This site asks a binder to satisfy two kinds of chemistry at once. Its strands carry an aspartate and an arginine close to valine and leucine side chains, and the surrounding loops are rich in glutamate, so covering the nonpolar patches also means accommodating the charges beside them. The target is a Tir chaperone protein (CesT) family protein from Duganella, and the binder is a nanobody.

Target sequence: MNNYESLFYEILTLTRSEQLCWHQIGRKENAEIILNPHLVIRQFASDMRLEGNVLGLLLLERRHLYNEEDFFIEPLEERRAELLVLAEGELIASLTEMSVRLARMMELLDLAIDQSNRRLLVQPA

Starting nanobody: QVQLVESGGGLVQVGGSLRLSCVVSGSNFPIKTVGWYRQAPGKRREMVADITSNDDTGYAGSVKGRFTISRDNAKKTSYLQMNNVKPEDTGVYYCRLIFIRIYWGQGTQVTVSS

In silico complex, binder last:
């Protein structure tokens, strides 16, 4: 039984149908609860109601670095996604490709990016 | 840094109405997720109302039907409309951004007089 995996797929479903809306926030926001915050490229915020309670949701676009010790080639950098779930202001879960399939995590991230870009183009700053 | 400022509190007669405001300032952070809480003297802070980014609202049983939460994203402001107020509604009212507990306002006093 993995309540957070089930929660992730609910979040993805709601995001696909635009019932859950993501908004880009400053990449340095929330650094106090983010592991290795210097690796955050972009950060998105949302929320949802689950069983009467409101959950805060943070979605991080992160750098994932390897080949750093090989000075003959440039370090390889890949994008990854991390989903943070907060209840009553406390971090209660962190979901990554170790928790759910990489393709699904990256789909969620790309949907959030697309939603945020469309909102910026429609609403003046 | 993000700041939340409540206003609109004051003295109101039993059965009267009052509208509280919570303005979010600081970072260019869109306000979509707000909760209102209150604390009476000698009591724990309790949830009053909250609103999600999709306008899904929730209310404490003690205020349901009398209070209405709303927001204006253009003004980065949340409102709590308090109607038919009762003495037990007396207290300090706070707003917060629900996903991060450190984003509390300083509070605004509401006093219901008979």
């Amino acid at each position: 039984m993995n309540n957070y995996e089930s929660l992730f797929y609910e979040i993805l479903t709601l995001t696909r149908s635009e019932q859950l809306c993501w908004h880009q926030i400053g990449r340095k926001e929330n650094a106090e609860i983010i592991l290795n915050p210097h690796l955050v490229i972009r950060q998105f915020a949302s929320d949802m109601r689950l069983e009467g309670n409101v959950l805060g949701l943070l979605l991080l676009e992160r750098r994932h670095l390897y080949n750093e010790e090989d000075f003959f080639i440039e370090p390889l950098e890949e994008r990854r996604a991390e989903l943070l779930v907060l209840a009553e202001g406390e971090l209660i879960a962190s979901l990554t490709e170790m928790s759910v399939r990489l393709a699904r995590m990256m789909e969620l991230l790309d949907l959030a990016i697309d939603q945020s870009n469309r909102r910026l183009l429609v609403q003046p700053a | 840094q993000v700041q939340l400022v409540e206003s609109g509190g004051g003295l109101v007669q039993v059965g009267g109405s009052l509208r509280l405001s919570c303005v979010v300032s600081g970072s260019n952070f869109p306000i979509k997720t707000v909760g209102w809480y209150r604390q009476a003297p000698g009591k724990r802070r309790e949830m009053v109302a909250d609103i999600t980014s999709n306008d899904d609202t929730g209310y404490a049983g003690s205020v349901k039907g009398r209070f209405t939460i709303s927001r204006d994203n253009a003004k980065k402001t949340s409102y709590l409309q308090m109607n038919n107020v009762k003495p037990e509604d007396t207290g300090v009212y706070y707003c917060r951004l629900i996903f991060i507990r450190i984003y509390w306002g300083q509070g605004t006093q509401v006093t219901v007089s008979s």

All structures and outcomes here are computed by a structural model, so they are plausible predictions that no measurement has confirmed. Numbering is sequential along each chain and follows no antibody scheme. Every swap is made in the nanobody and judged against the parent, the best design so far.

Step 1 changes threonine 52 to glycine in CDR2, plus isoleucine 98 to glycine and isoleucine 100 to leucine in CDR3. Thr52 and Ile98 rest against target Val54, while Ile100 grazes target Asn30 and Gly89. The set is predicted to be strongly deleterious. No reliable complex emerges, possibly because the glycines remove packing and loosen both loops.

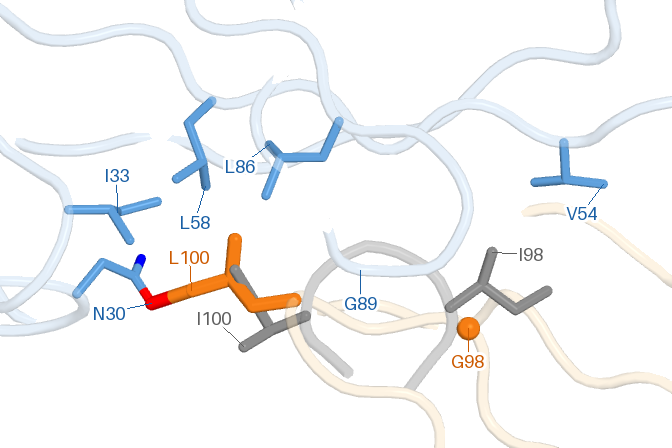
Isoleucine 100 to leucine and isoleucine 98 to glycine near target Val54, Leu58 and Leu86, with old side chains gray, new ones orange and target residues blue. Here and below, any dashes link polar atoms that lie close in one sampled model; the text counts only contacts that most of the models share.

Step 2 swaps serine 53 to lysine in CDR2, where the serine makes backbone and side-chain hydrogen bonds to target Asp47. By the model, this design is far less likely to bind, and its placement is uncertain. Although lysine complements the aspartate's charge, it is probably too long to reproduce serine's close-range bond.

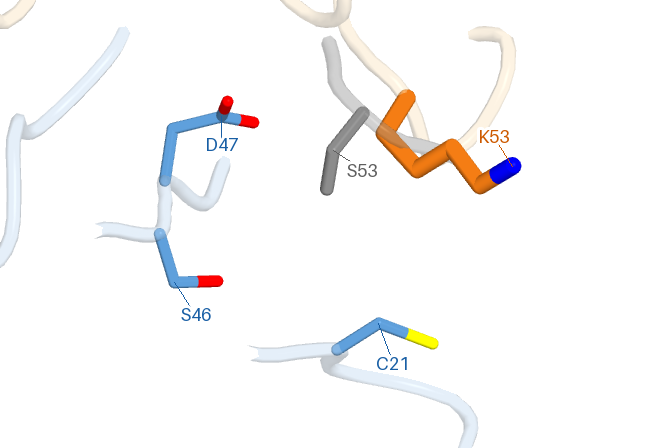
Serine 53 to lysine, beside target Cys21, Ser46 and Asp47.

Step 3 takes threonine 52 to arginine, at the contact with target Val54. The prediction is strongly deleterious, with no dependable pose. A long cation may fit poorly here, especially near target Arg49.

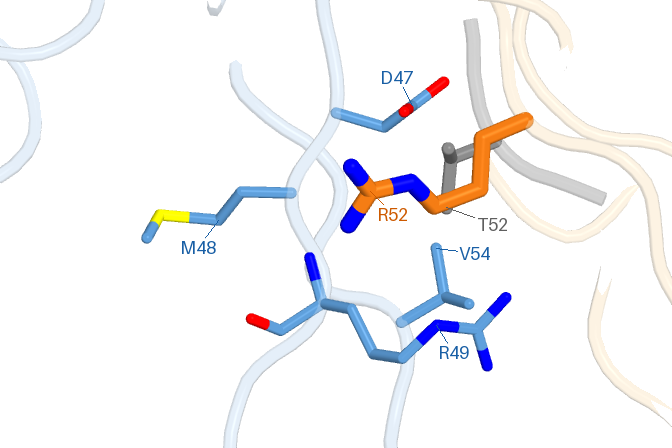
Threonine 52 to arginine, with target Asp47, Arg49 and Val54.

Step 4 changes aspartate 56 to glutamate. This CDR2 aspartate holds target Arg49 through a salt bridge, packing and a backbone hydrogen bond. The swap is predicted to be deleterious, and the model cannot place the nanobody confidently. Since the charge is unchanged, the extra length is the likely cause.

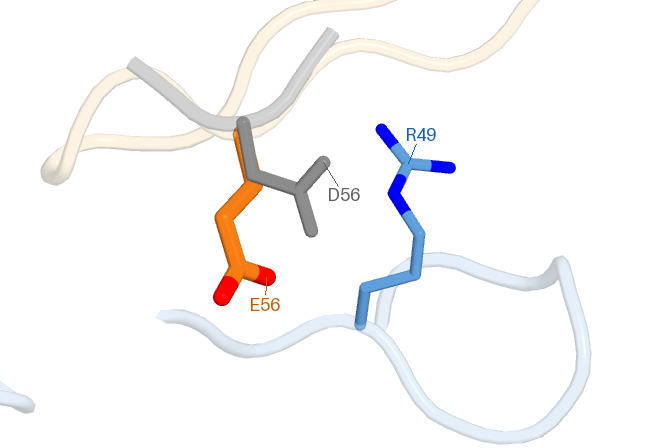
Aspartate 56 to glutamate, next to target Arg49.

In step 5, the swap is glycine 58 to asparagine, at a CDR2 position that only brushes target Arg49. It is predicted to be neutral and is not kept. Asn58 lies against the arginine and several other contacts shift, apparently without net gain.

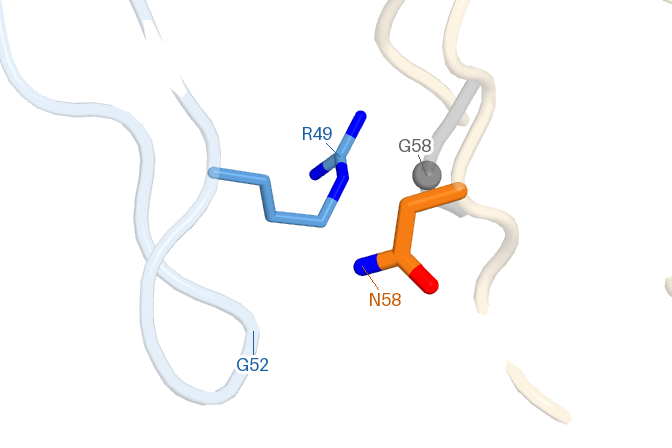
Glycine 58 to asparagine, with target Arg49 and Gly52.

Step 6 swaps aspartate 56 to serine, again replacing a salt-bridge partner of target Arg49. The design is more likely to bind, by the model, and becomes the parent. Ser56 keeps the backbone bond and hydrogen bonds to the arginine through its side chain, while binder Lys32 gains bonds to target His23 and the Ala45 backbone. Binder Asp50 already pairs with Arg49, so a compact neutral partner may suit position 56 better than either acid.

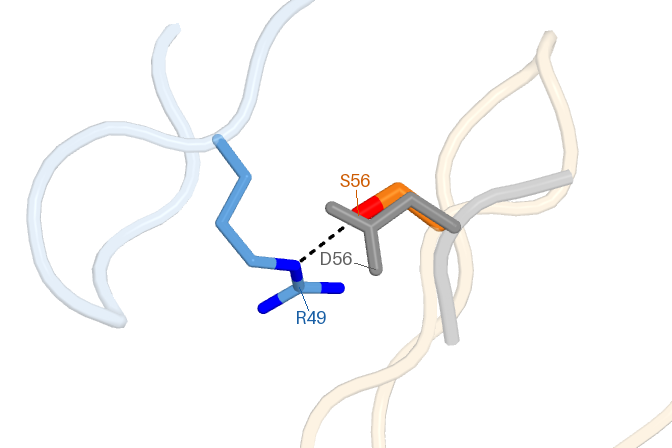
Aspartate 56 to serine, next to target Arg49.

Step 7 combines phenylalanine 99 to leucine with isoleucine 100 to arginine. In the parent, Phe99 covers target Ala45 and Gly56, and Ile100 sits among target Asn30, Ile33, Leu58 and Leu86. Predicted binding becomes far less likely, with no trustworthy pose. Losing the ring and pushing a charge into a largely nonpolar patch could each contribute.

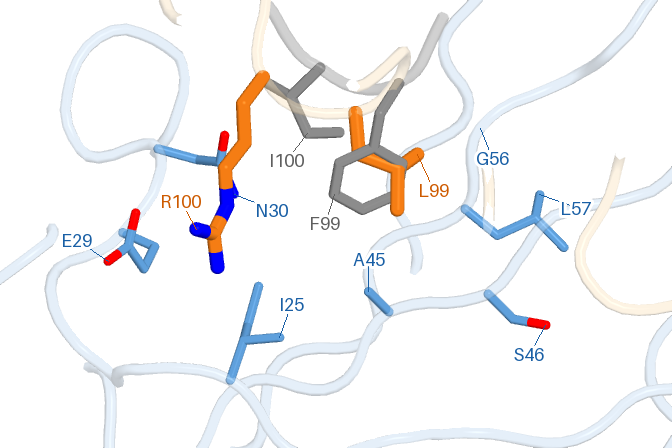
Phenylalanine 99 to leucine and isoleucine 100 to arginine, near target Asn30, Ala45 and Gly56.

Step 8 changes isoleucine 98 to asparagine, where the isoleucine now has no stable target contact. The model finds the swap neutral, and the parent stands. Asn98 skims target Glu88 and Gly89, and binder Lys32 loses its hydrogen bonds as contacts rearrange. Position 98 does not seem to need a hydrophobic residue.

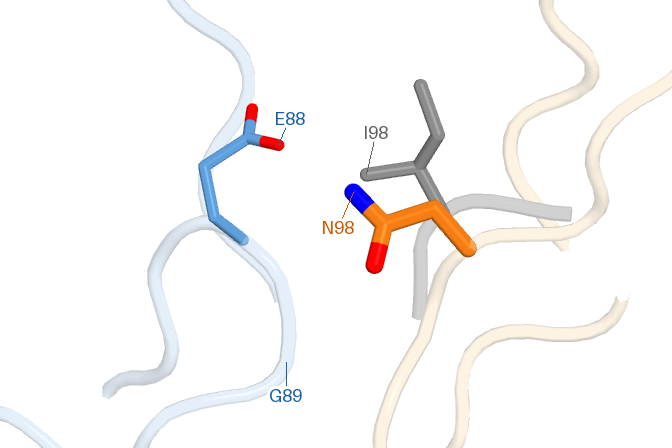
Isoleucine 98 to asparagine, by target Glu88 and Gly89.

Step 9 pairs threonine 52 to asparagine with arginine 101 to histidine. Thr52 lightly touches target Asp47, Met48, Arg49 and Val54, and Arg101 in CDR3 forms a salt bridge with target Glu32. Together the swaps are predicted to be strongly deleterious. Without a reliable complex the cause is unclear, though every design that replaces Thr52 has so far fared badly.

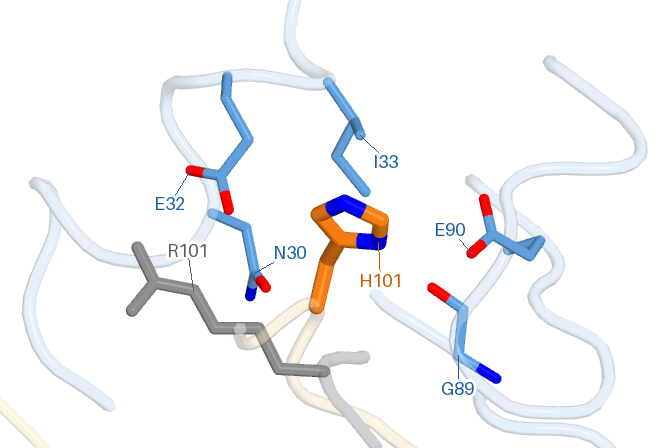
Arginine 101 to histidine, near target Asn30, Glu32 and Glu90.

Step 10 makes three swaps: proline 30 to valine in CDR1, glycine 58 to alanine and isoleucine 100 to leucine. On the target, the proline leans on His23, the glycine grazes Arg49, and the isoleucine meets Asn30, Ile33, Leu58 and Leu86. The combination is predicted to be beneficial and is carried forward. Val30 retains target His23, Ala58 rests on target Arg49, and Leu100 contacts target Ala31 and Leu86. Binder Ile31 settles onto target His23, Ile25 and Ala45 as binder Lys32 loses its bonds there. Improved nonpolar packing is a plausible reason, but no single swap can be credited.

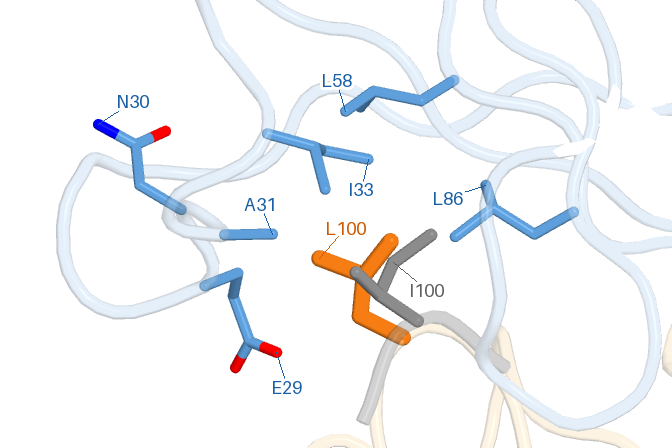
Isoleucine 100 to leucine, among target Ala31, Ile33, Leu58 and Leu86.

Step 11 swaps asparagine 28 to aspartate, at a CDR1 position in faint contact with target Ile25 and Glu29. Predicted binding is essentially unchanged, so the parent stays. Asp28 puts a like charge near that glutamate, perhaps tolerated because water screens it.

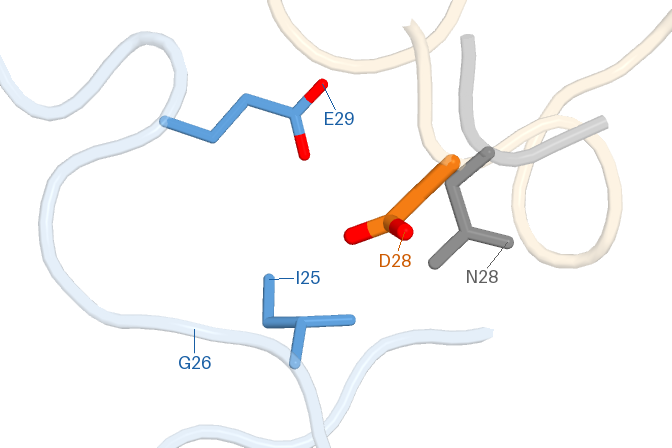
Asparagine 28 to aspartate, with target Ile25, Gly26 and Glu29.

Step 12 changes the same lightly engaged residue, asparagine 28 to leucine. By the model, the result is less likely to bind. Leu28 only grazes target Glu29, which suggests that a nonpolar side chain finds little to bury against here.

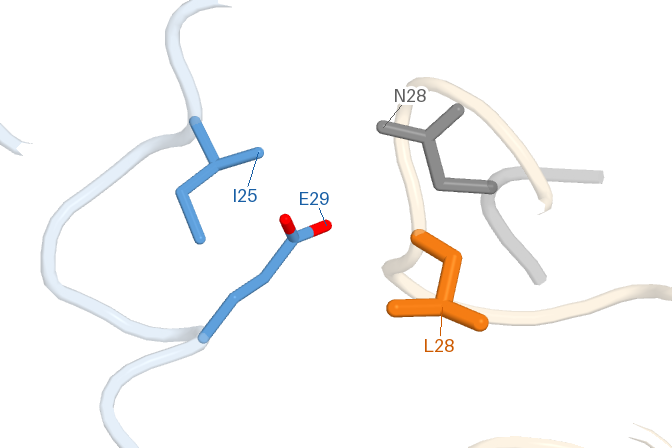
Asparagine 28 to leucine, with target Ile25 and Glu29.

Step 13 joins lysine 32 to tyrosine with isoleucine 98 to asparagine. Lys32 now just reaches target Glu29 and Asp47, and Ile98 lies against target Glu88. The pair is predicted to be beneficial and gives the new parent. Tyr32 brushes target Asp47 and Asn98 brushes target Glu88 and Gly89, contacts too slight to explain the gain. Asn98 alone is neutral in step 8, but that parent differs, so the tyrosine's effect is not isolated.

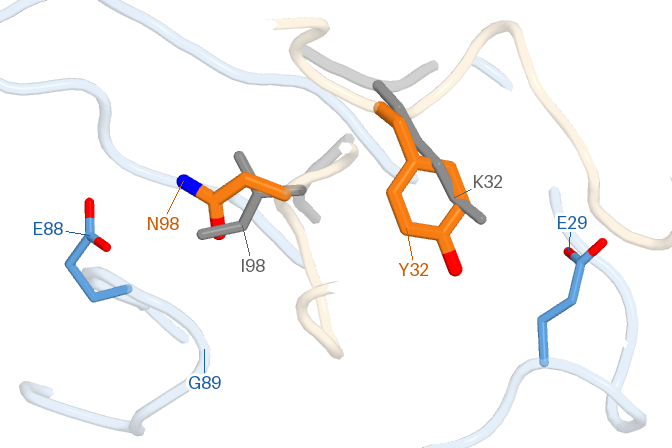
Isoleucine 98 to asparagine and lysine 32 to tyrosine, with target Glu29, Glu88 and Gly89.

Step 14 takes serine 53 to asparagine and asparagine 54 to tyrosine. Ser53 bonds to target Asp47. Asn54 touches target Leu20 and hydrogen bonds to the target's Ser46 and Asp47 side chains and its Cys21 and Asp47 backbone. The model judges the pair deleterious. Asn53 keeps the backbone bond to target Asp47 and adds one to Cys21, while Tyr54 meets target Leu20, Cys21 and Met48 and bonds to the Arg49 backbone. These contacts probably fail to repay the lost bonds to the Ser46 and Asp47 side chains.

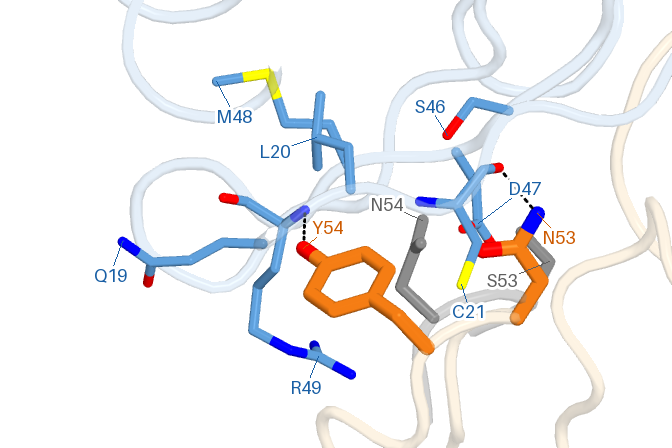
Asparagine 54 to tyrosine and serine 53 to asparagine, near target Leu20, Cys21 and Asp47.

Step 15 changes isoleucine 31 to methionine, threonine 33 to serine and serine 53 to histidine. Ile31 covers target His23, Ile25 and Ala45, Thr33 touches target Val54, and both Thr33 and Ser53 bond to target Asp47. This design is far less likely to bind, by the model. Met31 loses target His23 and Ser33 makes only glancing contact. His53 gains bonds to target His23 and the Cys21 backbone and keeps the backbone bond to Asp47. Both hydroxyl bonds to that aspartate are gone, however, which may account for much of the loss.

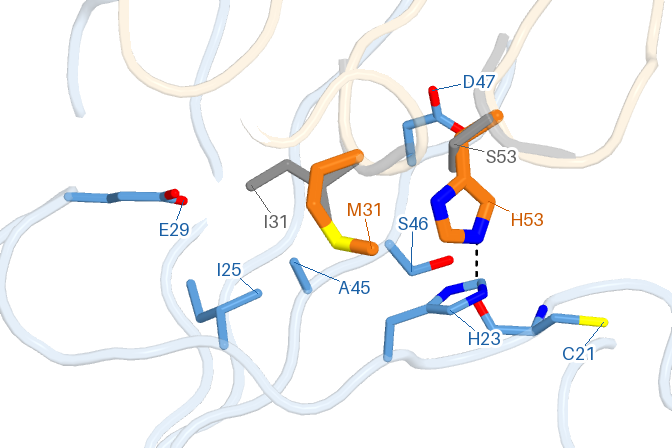
Serine 53 to histidine and isoleucine 31 to methionine, around target His23, Ile25 and Asp47.

Step 16 swaps threonine 57 to valine in CDR2 and arginine 101 to phenylalanine. Thr57 scarcely reaches target Arg49, while Arg101 pairs with target Glu32. The predicted effect is neutral, and neither swap is kept. Val57 remains marginal and Phe101 skims target Glu29 and Asn30. The salt bridge thus looks dispensable, which points tentatively to the Thr52 swap in step 9.

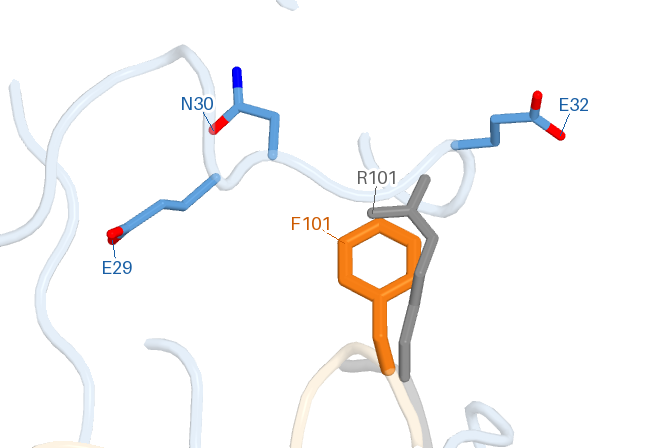
Arginine 101 to phenylalanine, by target Glu29, Asn30 and Glu32.

Step 17 combines asparagine 54 to histidine with arginine 96 to asparagine. Asn54 bonds to target Cys21, Ser46 and Asp47, and Arg96 in CDR3 forms a salt bridge with target Glu88. The outcome is predicted to be deleterious. His54 preserves most of the network but not the bond to target Ser46, and Asn96 makes no lasting contact. Either loss could be responsible.

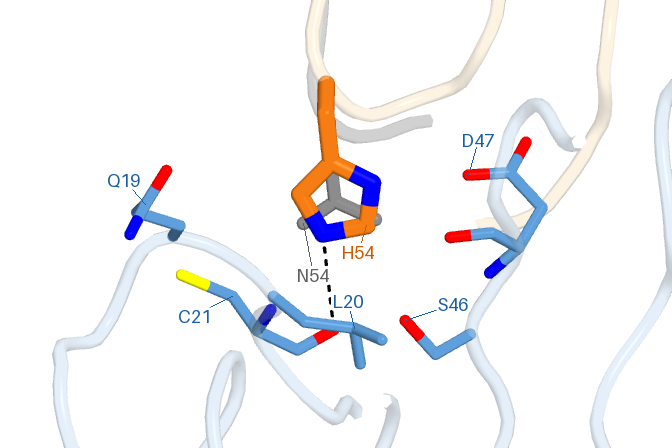
Asparagine 54 to histidine, among target Leu20, Cys21, Ser46 and Asp47.

Step 18 changes asparagine 98 to threonine and isoleucine 102 to glutamate in CDR3. Asn98 grazes target Glu88 and Gly89, and Ile102 rests on that glutamate. By the model, binding becomes less likely. Neither new residue holds a target contact, and Glu102 may be repelled by target Glu88.

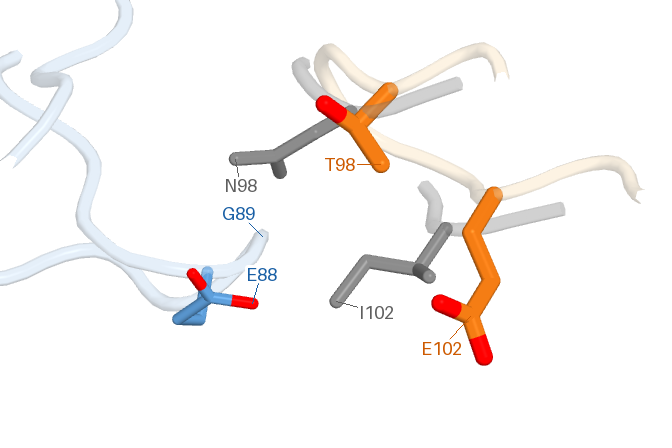
Isoleucine 102 to glutamate and asparagine 98 to threonine, near target Glu88 and Gly89.

The best design overall comes from step 13, and the model finds it far more likely to bind than the start, with a confidently predicted interface. It carries Val30, Tyr32, Ser56, Ala58, Asn98 and Leu100.

Final nanobody: QVQLVESGGGLVQVGGSLRLSCVVSGSNFVIYTVGWYRQAPGKRREMVADITSNDSTAYAGSVKGRFTISRDNAKKTSYLQMNNVKPEDTGVYYCRLNFLRIYWGQGTQVTVSS

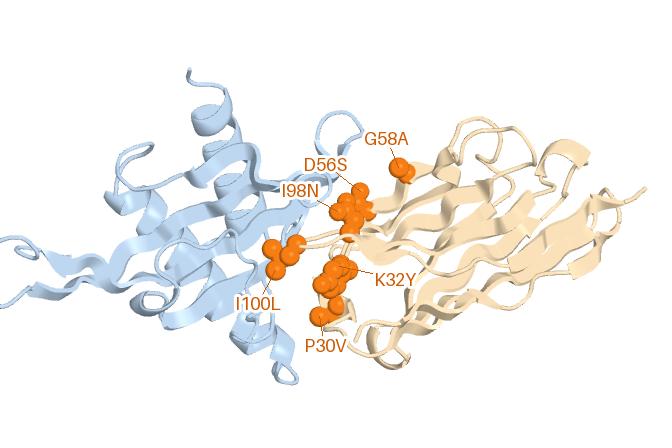
The final complex, with the target pale blue, the binder pale orange and side chains that differ from the start as orange spheres.

Against this target, the predictions favor compact polar side chains at the center of the interface. Binder Thr33, Ser53 and Asn54 hydrogen bond to target Asp47, with Thr52 packed alongside, while binder Asp50 and a small neutral Ser56 engage target Arg49. Around them, the predictions favor nonpolar cover: binder Val30 and Ile31 near target His23, Phe99 over target Ala45 and Gly56, and Leu100 against target Ala31 and Leu86. Binder Arg96 and Ile102 appear worth keeping at target Glu88, although the evidence for these outer positions comes from combined swaps. Binder position 101 seems able to do without its charge, and position 28 prefers a polar residue.

The predictions disfavor long cations at binder positions 52 and 53, glutamate at 56 and leucine at 28. With less certainty, they also argue against rings at 53 and 54, glycine at 52 or 98, arginine at 100 and an acid at 102. Preserving the close hydrogen-bond fit around target Asp47 and Arg49 is expected to matter more than adding opposite charges.